User: A lysine projects from a strand of my target, beside a patch of proline, tryptophan and leucine. The target is a cyanophage outer membrane protein-like beta-barrel domain-containing protein, possibly just one domain of it.

Target sequence: MKKAFALAAVAAMTAASAAPAIAGPYVGGKAVIKGTDEDYSKSELELRVGYGTKIGSLKPYIEVGPNWEMKDGVDEASTSKTLEIGTKIKMTDNLGGKIKAEYTLPDDGDADVDWKYEASIGYDF

Starting minibinder: NLPKKSKALIEKMFVFLATPYDSEFDDAIAAFSLAIDTLSLRIEDIEQMLAELDEGDEEERKELEKALKRAKASKGMAKLLKKKAEKEKANN

Predicted starting complex, target first:
Amino acid sequence: MKKAFALAAVAAMTAASAAPAIAGPYVGGKAVIKGTDEDYSKSELELRVGYGTKIGSLKPYIEVGPNWEMKDGVDEASTSKTLEIGTKIKMTDNLGGKIKAEYTLPDDGDADVDWKYEASIGYDF
Amino acid sequence: NLPKKSKALIEKMFVFLATPYDSEFDDAIAAFSLAIDTLSLRIEDIEQMLAELDEGDEEERKELEKALKRAKASKGMAKLLKKKAEKEKANN
Repeated sequence: MKKAFALAAVAAMTAASAAPAIAGPYVGGKAVIKGTDEDYSKSELELRVGYGTKIGSLKPYIEVGPNWEMKDGVDEASTSKTLEIGTKIKMTDNLGGKIKAEYTLPDDGDADVDWKYEASIGYDF
Repeated sequence: NLPKKSKALIEKMFVFLATPYDSEFDDAIAAFSLAIDTLSLRIEDIEQMLAELDEGDEEERKELEKALKRAKASKGMAKLLKKKAEKEKANN
């Protein structure tokens, strides 16, 4: 694993929180290790800084941060930056949702911007 | 109607997003710098909340003190990781 990714992985593991209990500024991160059957394929690391607030039943937020992708057998990590804008939505005491838009900008200036729109709904028993 | 410090943080987020970096070390250095600034603001917010609490809010005080301790520890770690990334950049 590259030294820069080792640093990012440590940061992701020690980041303050993935979701703030308190509105305002926050830091978070995620590490994902992927494989097929018994074979390791890649690791994906991200660090996020964000700001969230509450407006009625909505909890809008913005997040930015780097991504590192480390593929098996590849020395250099692929890097990119993500902008995420979204909101949580409280519908009832037990029913909530989330909508978001993500834009990922590869650090390779010739590569295309990736986008994703996501909606989810969840029930807490 | 964001506070001035929150607007400044959001502007730094967009600067981070728009800045082309030459290497993975530069990305890491910039991200840790942004995380340090973010955690500094969070610490200030929590300290203000603690200063404004009434004596009878013991449960909320405990939760805010826990959050403050975590934010300070994370800020310290982000500073160490930034210095390590700078050292790694200098060696490569």

How do they meet?

Model: The structures here are predicted, and each change in binding is a model's estimate from them, not a measurement. That lysine, Lys81, forms a salt bridge with binder Asp27 and touches binder Phe16 and Tyr21. The binder's first two helices lie across the target's strands, while its third meets the target's N-terminal helix. This design is the running best until a variant beats it.

User: What happens with binder Leu2 to Met and Phe16 to Val?

Model: Computed binding goes down sharply, and the variant has no reliable placement on the target. Leu2 has no steady contact, but Phe16 covers target Gly65, Pro66 and Lys81. Valine, short and poorly suited to helices, may fail to fill that space, though neither replacement is tested alone.

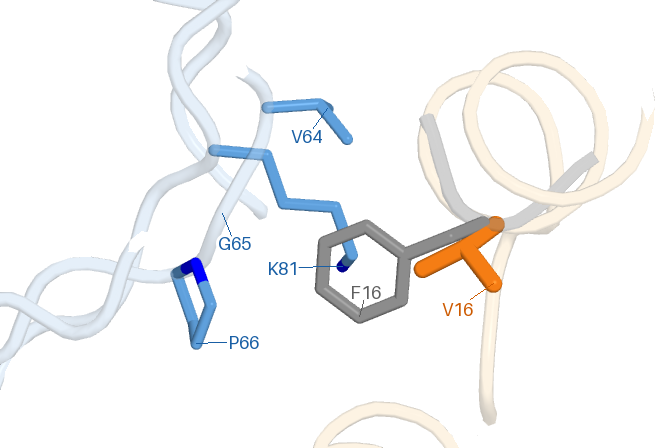
Binder Phe16 to Val, old side chain gray and new orange, with target Gly65, Pro66 and Lys81 in blue. Dashes in these pictures mark polar contacts in a single prediction; the description keeps to bonds found in a majority of the models.

User: And Arg70 to Lys, in the binder's third helix?

Model: Computed binding stays about the same. The arginine has no steady partner, and lysine keeps its charge while only grazing target Ala18 and Ala19.

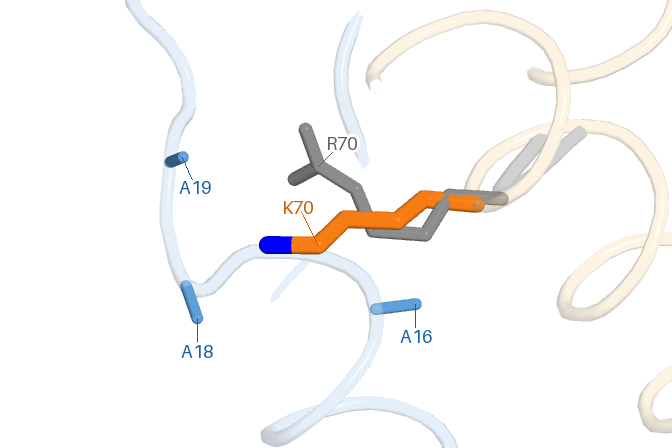
Binder Arg70 to Lys, with target Ala16, Ala18 and Ala19.

User: What about Ala35 to Ser, in its second helix?

Model: There is no real change in computed binding. Alanine brushes target Val27 and Val49, and serine adds equally faint contacts with target Met13 and Leu47. Both seem too short to engage this surface.

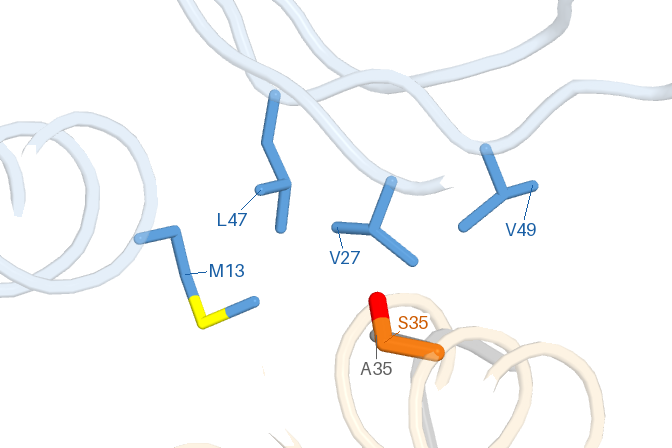
Binder Ala35 to Ser, with target Met13, Val27, Leu47 and Val49.

User: How does binder Glu88 to Gln fare?

Model: Computed binding holds level. Neutral glutamine gives up the third helix's salt bridge to target Lys3, which suggests that this charge pair contributes little.

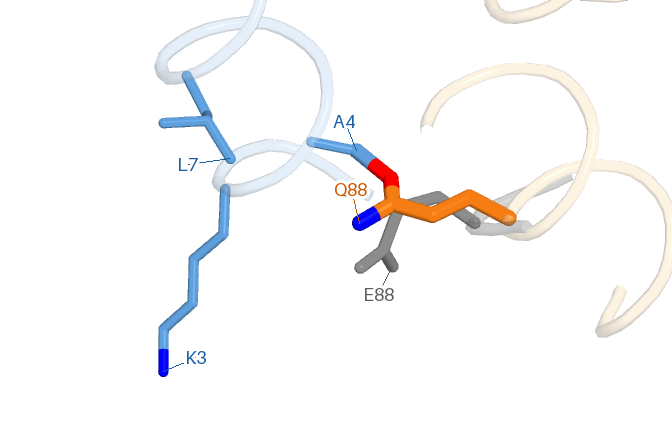
Binder Glu88 to Gln, with target Lys3, Ala4 and Leu7.

User: What does binder Asp27 to His do?

Model: It leaves computed binding about where it is. From the second helix, aspartate pairs with target Lys81 and hydrogen-bonds to Thr79, but sits near the target's similarly charged Asp107. Histidine instead rests against target Pro66 and Thr79, while binder Tyr21 loses contact with Lys81. The gains and losses may cancel.

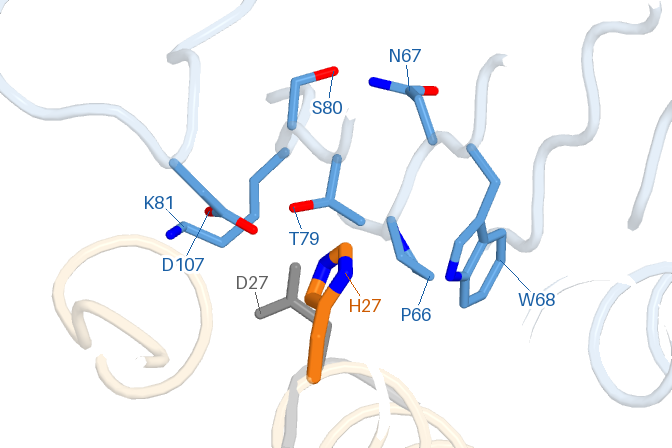
Binder Asp27 to His, with target Pro66, Thr79, Lys81 and Asp107.

User: And binder Tyr21 to Asp with Arg42 to Val?

Model: Computed binding goes far down, with no dependable complex predicted. The variant removes both a loop tyrosine lying against target Lys81 and a second-helix arginine hydrogen-bonded to the backbone of target Pro25. Valine's side chain cannot make that bond, but either loss could be responsible.

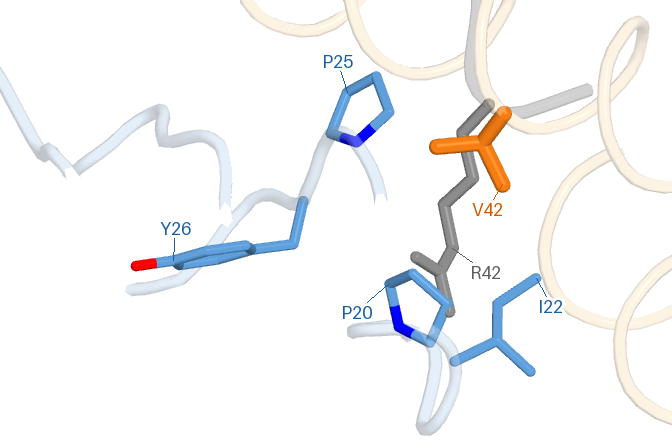
Binder Arg42 to Val, with target Pro20, Ile22, Pro25 and Tyr26.

User: What about binder Ala18 to Leu with Ser74 to Ala?

Model: Computed binding goes up, and both replacements enter the running best. Position 18 has no steady target contact before or after. In the third helix, Ser74 only skims target Thr14 and Ala16, whereas alanine settles against Ala16. Binder Met13 also gains contacts with target Ile62 and Glu63. Alanine favors helices and plausibly suits its nonpolar neighbor, but its share cannot be separated from that of Leu18.

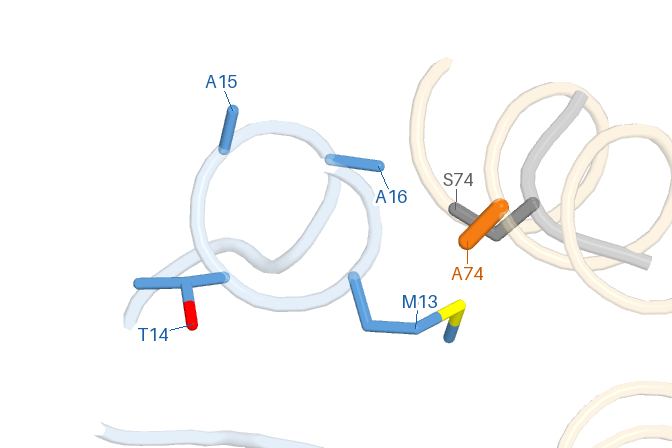
Binder Ser74 to Ala, with target Thr14, Ala15 and Ala16.

User: How do binder Leu2 to Val and Phe16 to Leu compare with that?

Model: They send computed binding down. In the running best, Leu2 now touches target Tyr51, a contact valine lacks. Leu16 keeps target Lys81 but loses Gly65 and Pro66. Binder Tyr21 and Leu41 also lose contacts, though Leu17 gains one. Smaller side chains may loosen the first helix's fit, through either replacement or both.

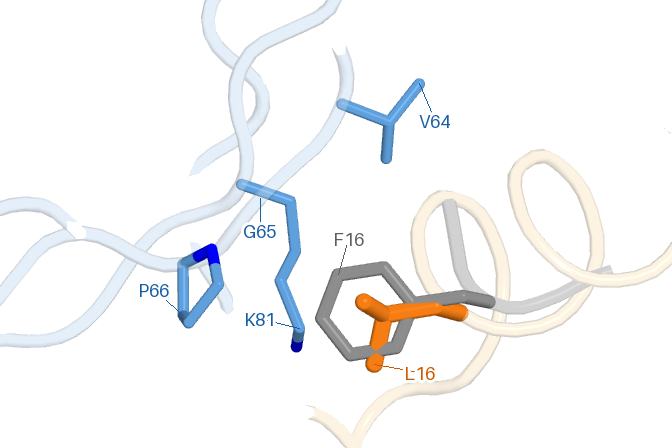
Binder Phe16 to Leu, with target Gly65, Pro66 and Lys81.

User: What if binder Phe16 to Leu comes with Phe25 to Tyr?

Model: Then computed binding is essentially unchanged. Leu16 again keeps only target Lys81, and either ring at position 25 touches target Met1. Binder Glu24 gains a hydrogen bond to the backbone of target Ala77, and binder Asp27 reaches target Trp68. Leucine thus seems tolerable at 16, unless these gains mask a cost. Neither replacement is kept.

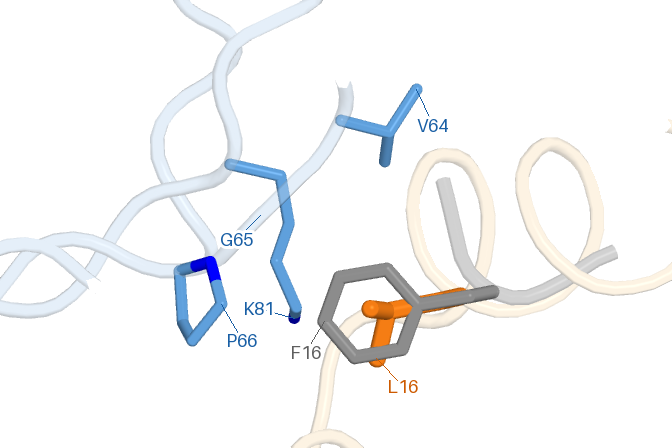
Binder Phe16 to Leu, with target Val64, Gly65, Pro66 and Lys81.

User: And binder Leu2 to Ile with Leu9 to Met?

Model: Computed binding goes down. Methionine lies against target Pro25 and Gly50, where Leu9 hardly reaches Pro25, but Ile2 loses target Tyr51. Like valine, isoleucine branches close to the backbone and may fit this helix less well. Each variant replacing Leu2 fares worse, although each carries a second replacement.

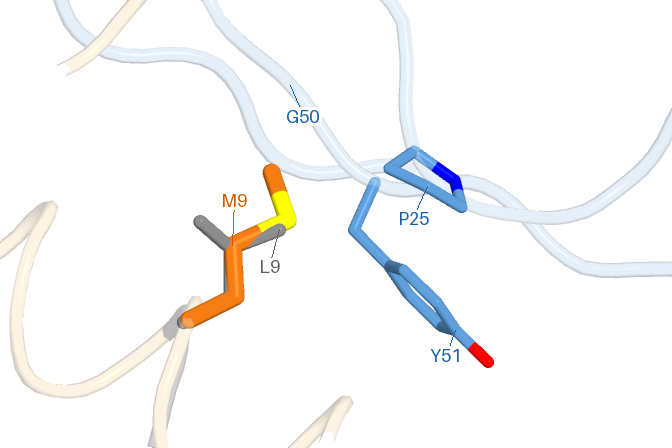
Binder Leu9 to Met, with target Pro25, Gly50 and Tyr51.

User: What comes of binder Lys4 to Glu with Ala35 to Arg?

Model: This pair takes computed binding up and joins the running best. Neither residue at position 4 has a steady target contact. Arg35 stretches along target Val27 and Val49 and hydrogen-bonds to the backbones of target Ala11 and Gly28, linking helix and strand. Binder Phe32, Met77 and Leu81 gain contacts on that target helix, while binder Met13 loses its two recent ones. Arginine's reach, which serine lacks, is a likely explanation, though Glu4 may contribute.

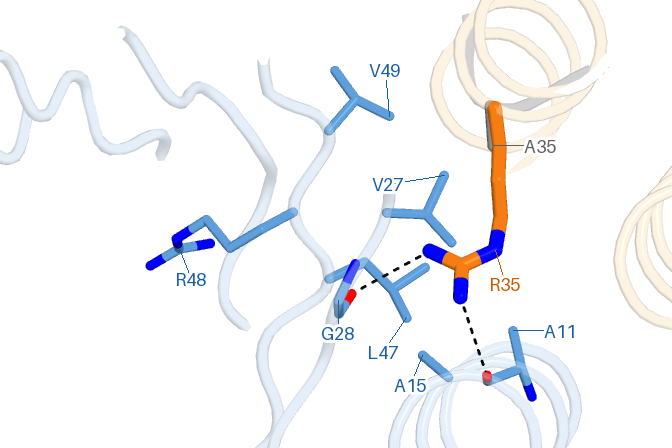
Binder Ala35 to Arg, with target Ala11, Val27, Gly28 and Val49.

User: What about binder Glu24 to Ile?

Model: Computed binding goes down steeply, and the binder's position becomes uncertain. Glu24, early in the second helix, touches target Met1 and lies near target Glu76. Removing a repulsion between like charges might be expected to help, so the contacts do not explain this result.

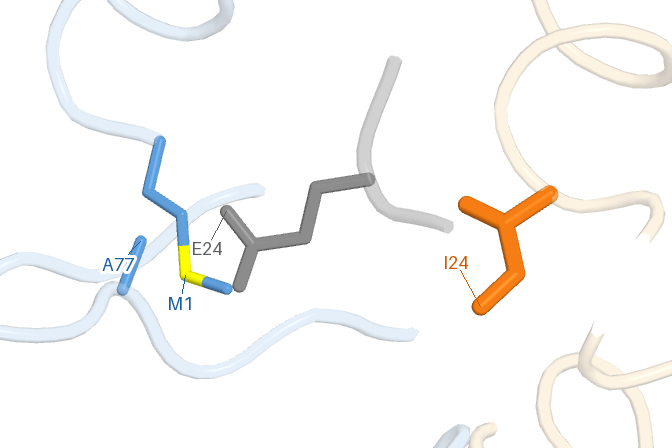
Binder Glu24 to Ile, overlaid on the earlier design's pose, with target Met1 and Ala77.

User: And binder Ala67 to Lys with Ala85 to Ile?

Model: Computed binding goes down a long way, leaving no trustworthy arrangement of the two proteins. These third-helix alanines lightly touch target Ile22 and Leu7, respectively. Larger side chains may crowd the interface or disturb the binder's fold, at either position.

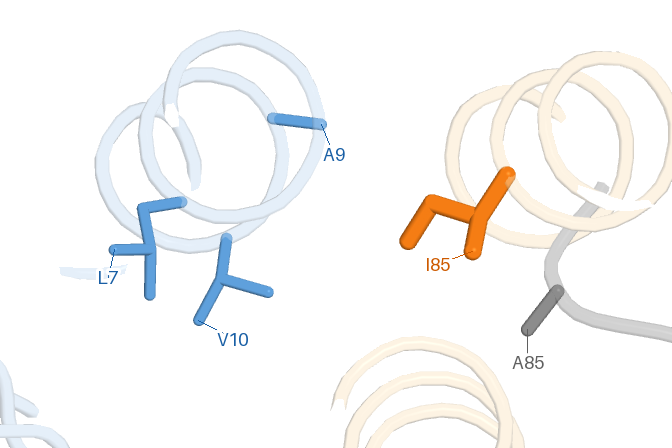
Binder Ala85 to Ile, with target Leu7, Ala9 and Val10.

User: How does binder Asp27 to Leu turn out?

Model: Computed binding goes up, making this the running best. Leucine trades the salt bridge for close packing against target Pro66, Trp68, Thr79 and Lys81, and removes the negative charge near target Asp107. Binder Tyr21 lets go of Lys81, but the backbones of binder Phe16 and Leu17 now hydrogen-bond to it. The lysine therefore still has polar partners, and leucine appears to fill the patch better than aspartate or histidine.

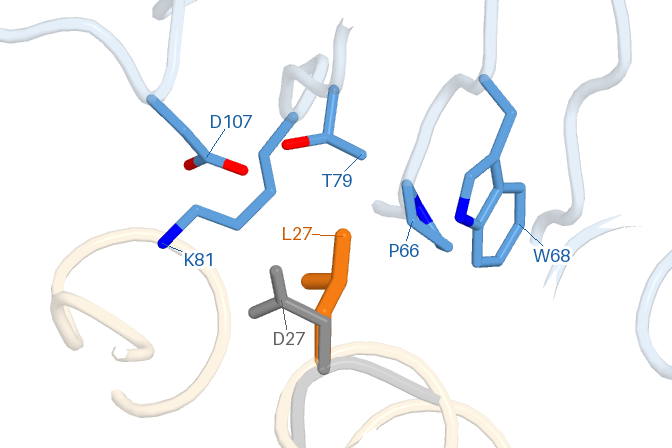
Binder Asp27 to Leu, with target Pro66, Trp68, Thr79, Lys81 and Asp107.

User: What about binder Ser6 to Asp with Leu64 to Met?

Model: Computed binding hardly moves, so neither is carried forward. Aspartate preserves serine's hydrogen bond and packing with target Tyr51. Met64 loses leucine's contact with target Pro20, while binder Leu2 gains one with Tyr51, apparently a minor exchange.

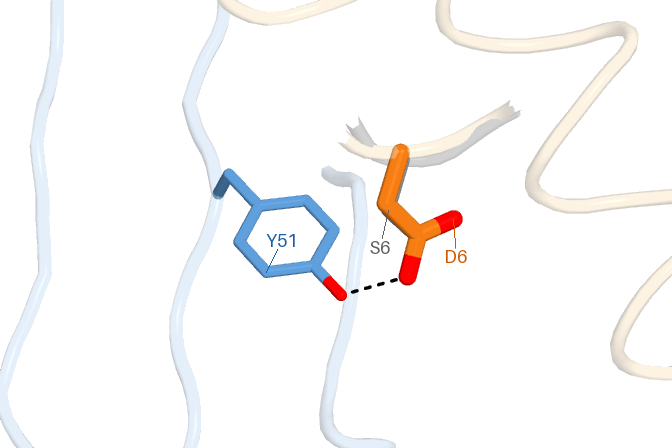
Binder Ser6 to Asp, with target Tyr51.

User: And binder Arg42 to Phe?

Model: That drives computed binding far down, and no convincing complex emerges. Arginine both leans on target Pro25 and hydrogen-bonds to its backbone. A phenyl ring cannot supply that bond, and neither can the earlier valine, so the bond or arginine's flexible shape probably matters.

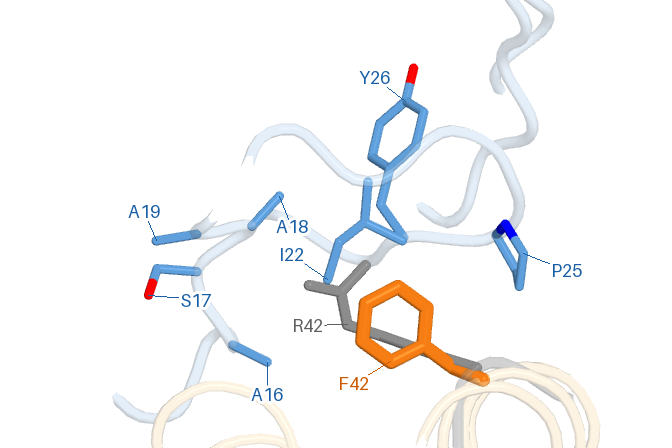
Binder Arg42 to Phe, overlaid on the earlier design's pose, with target Ile22, Pro25 and Tyr26.

User: What does binder Leu64 to Arg do?

Model: Computed binding remains about level. Arginine, like methionine, loses the contact with target Pro20, which therefore looks dispensable.

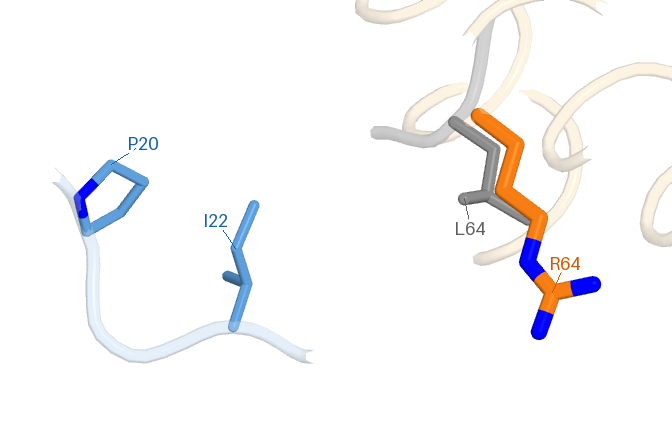
Binder Leu64 to Arg, with target Pro20 and Ile22.

User: Which design is best overall?

Model: It carries Lys4 to Glu, Ala18 to Leu, Asp27 to Leu, Ala35 to Arg and Ser74 to Ala. Its computed binding is far above the starting design's, and its interface is predicted with confidence.

Its sequence: NLPEKSKALIEKMFVFLLTPYDSEFDLAIAAFSLRIDTLSLRIEDIEQMLAELDEGDEEERKELEKALKRAKAAKGMAKLLKKKAEKEKANN

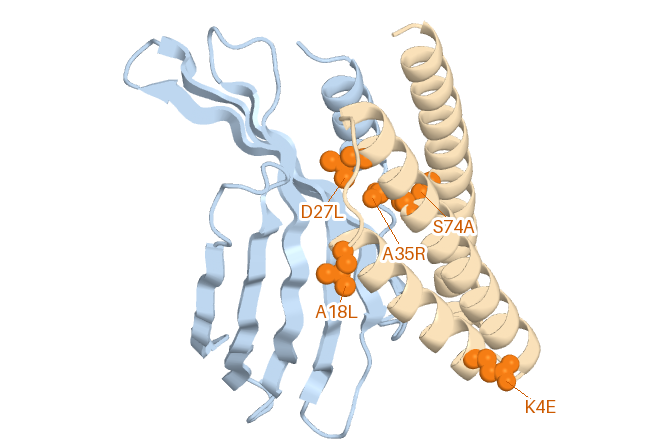
The whole final complex, target pale blue and binder pale orange, with side chains that differ from the start as orange spheres.

User: So what does this target want from a binder?

Model: The predictions favor a broad nonpolar face with hydrogen bonds to the target's backbone. Binder Met13, Phe14, Phe16, Leu17, Leu34 and Thr38 cover the strands, while Phe25, Phe32, Met77 and Leu81 meet the target's helix, though most of these are never varied.

The clearest preferences, each isolated by a single replacement, are leucine at binder position 27, beside target Lys81, and arginine at 42, reaching the backbone of target Pro25. Arginine at 35 and alanine at 74 also look favorable, on the weaker evidence of paired replacements. Binder positions 6, 64, 70 and 88 tolerate the replacements tried.

The predictions argue against phenylalanine at 42 and isoleucine at 24. Less certainly, they also favor keeping binder Leu2, keeping a large nonpolar side chain at 16, and avoiding added bulk at 67 and 85 together.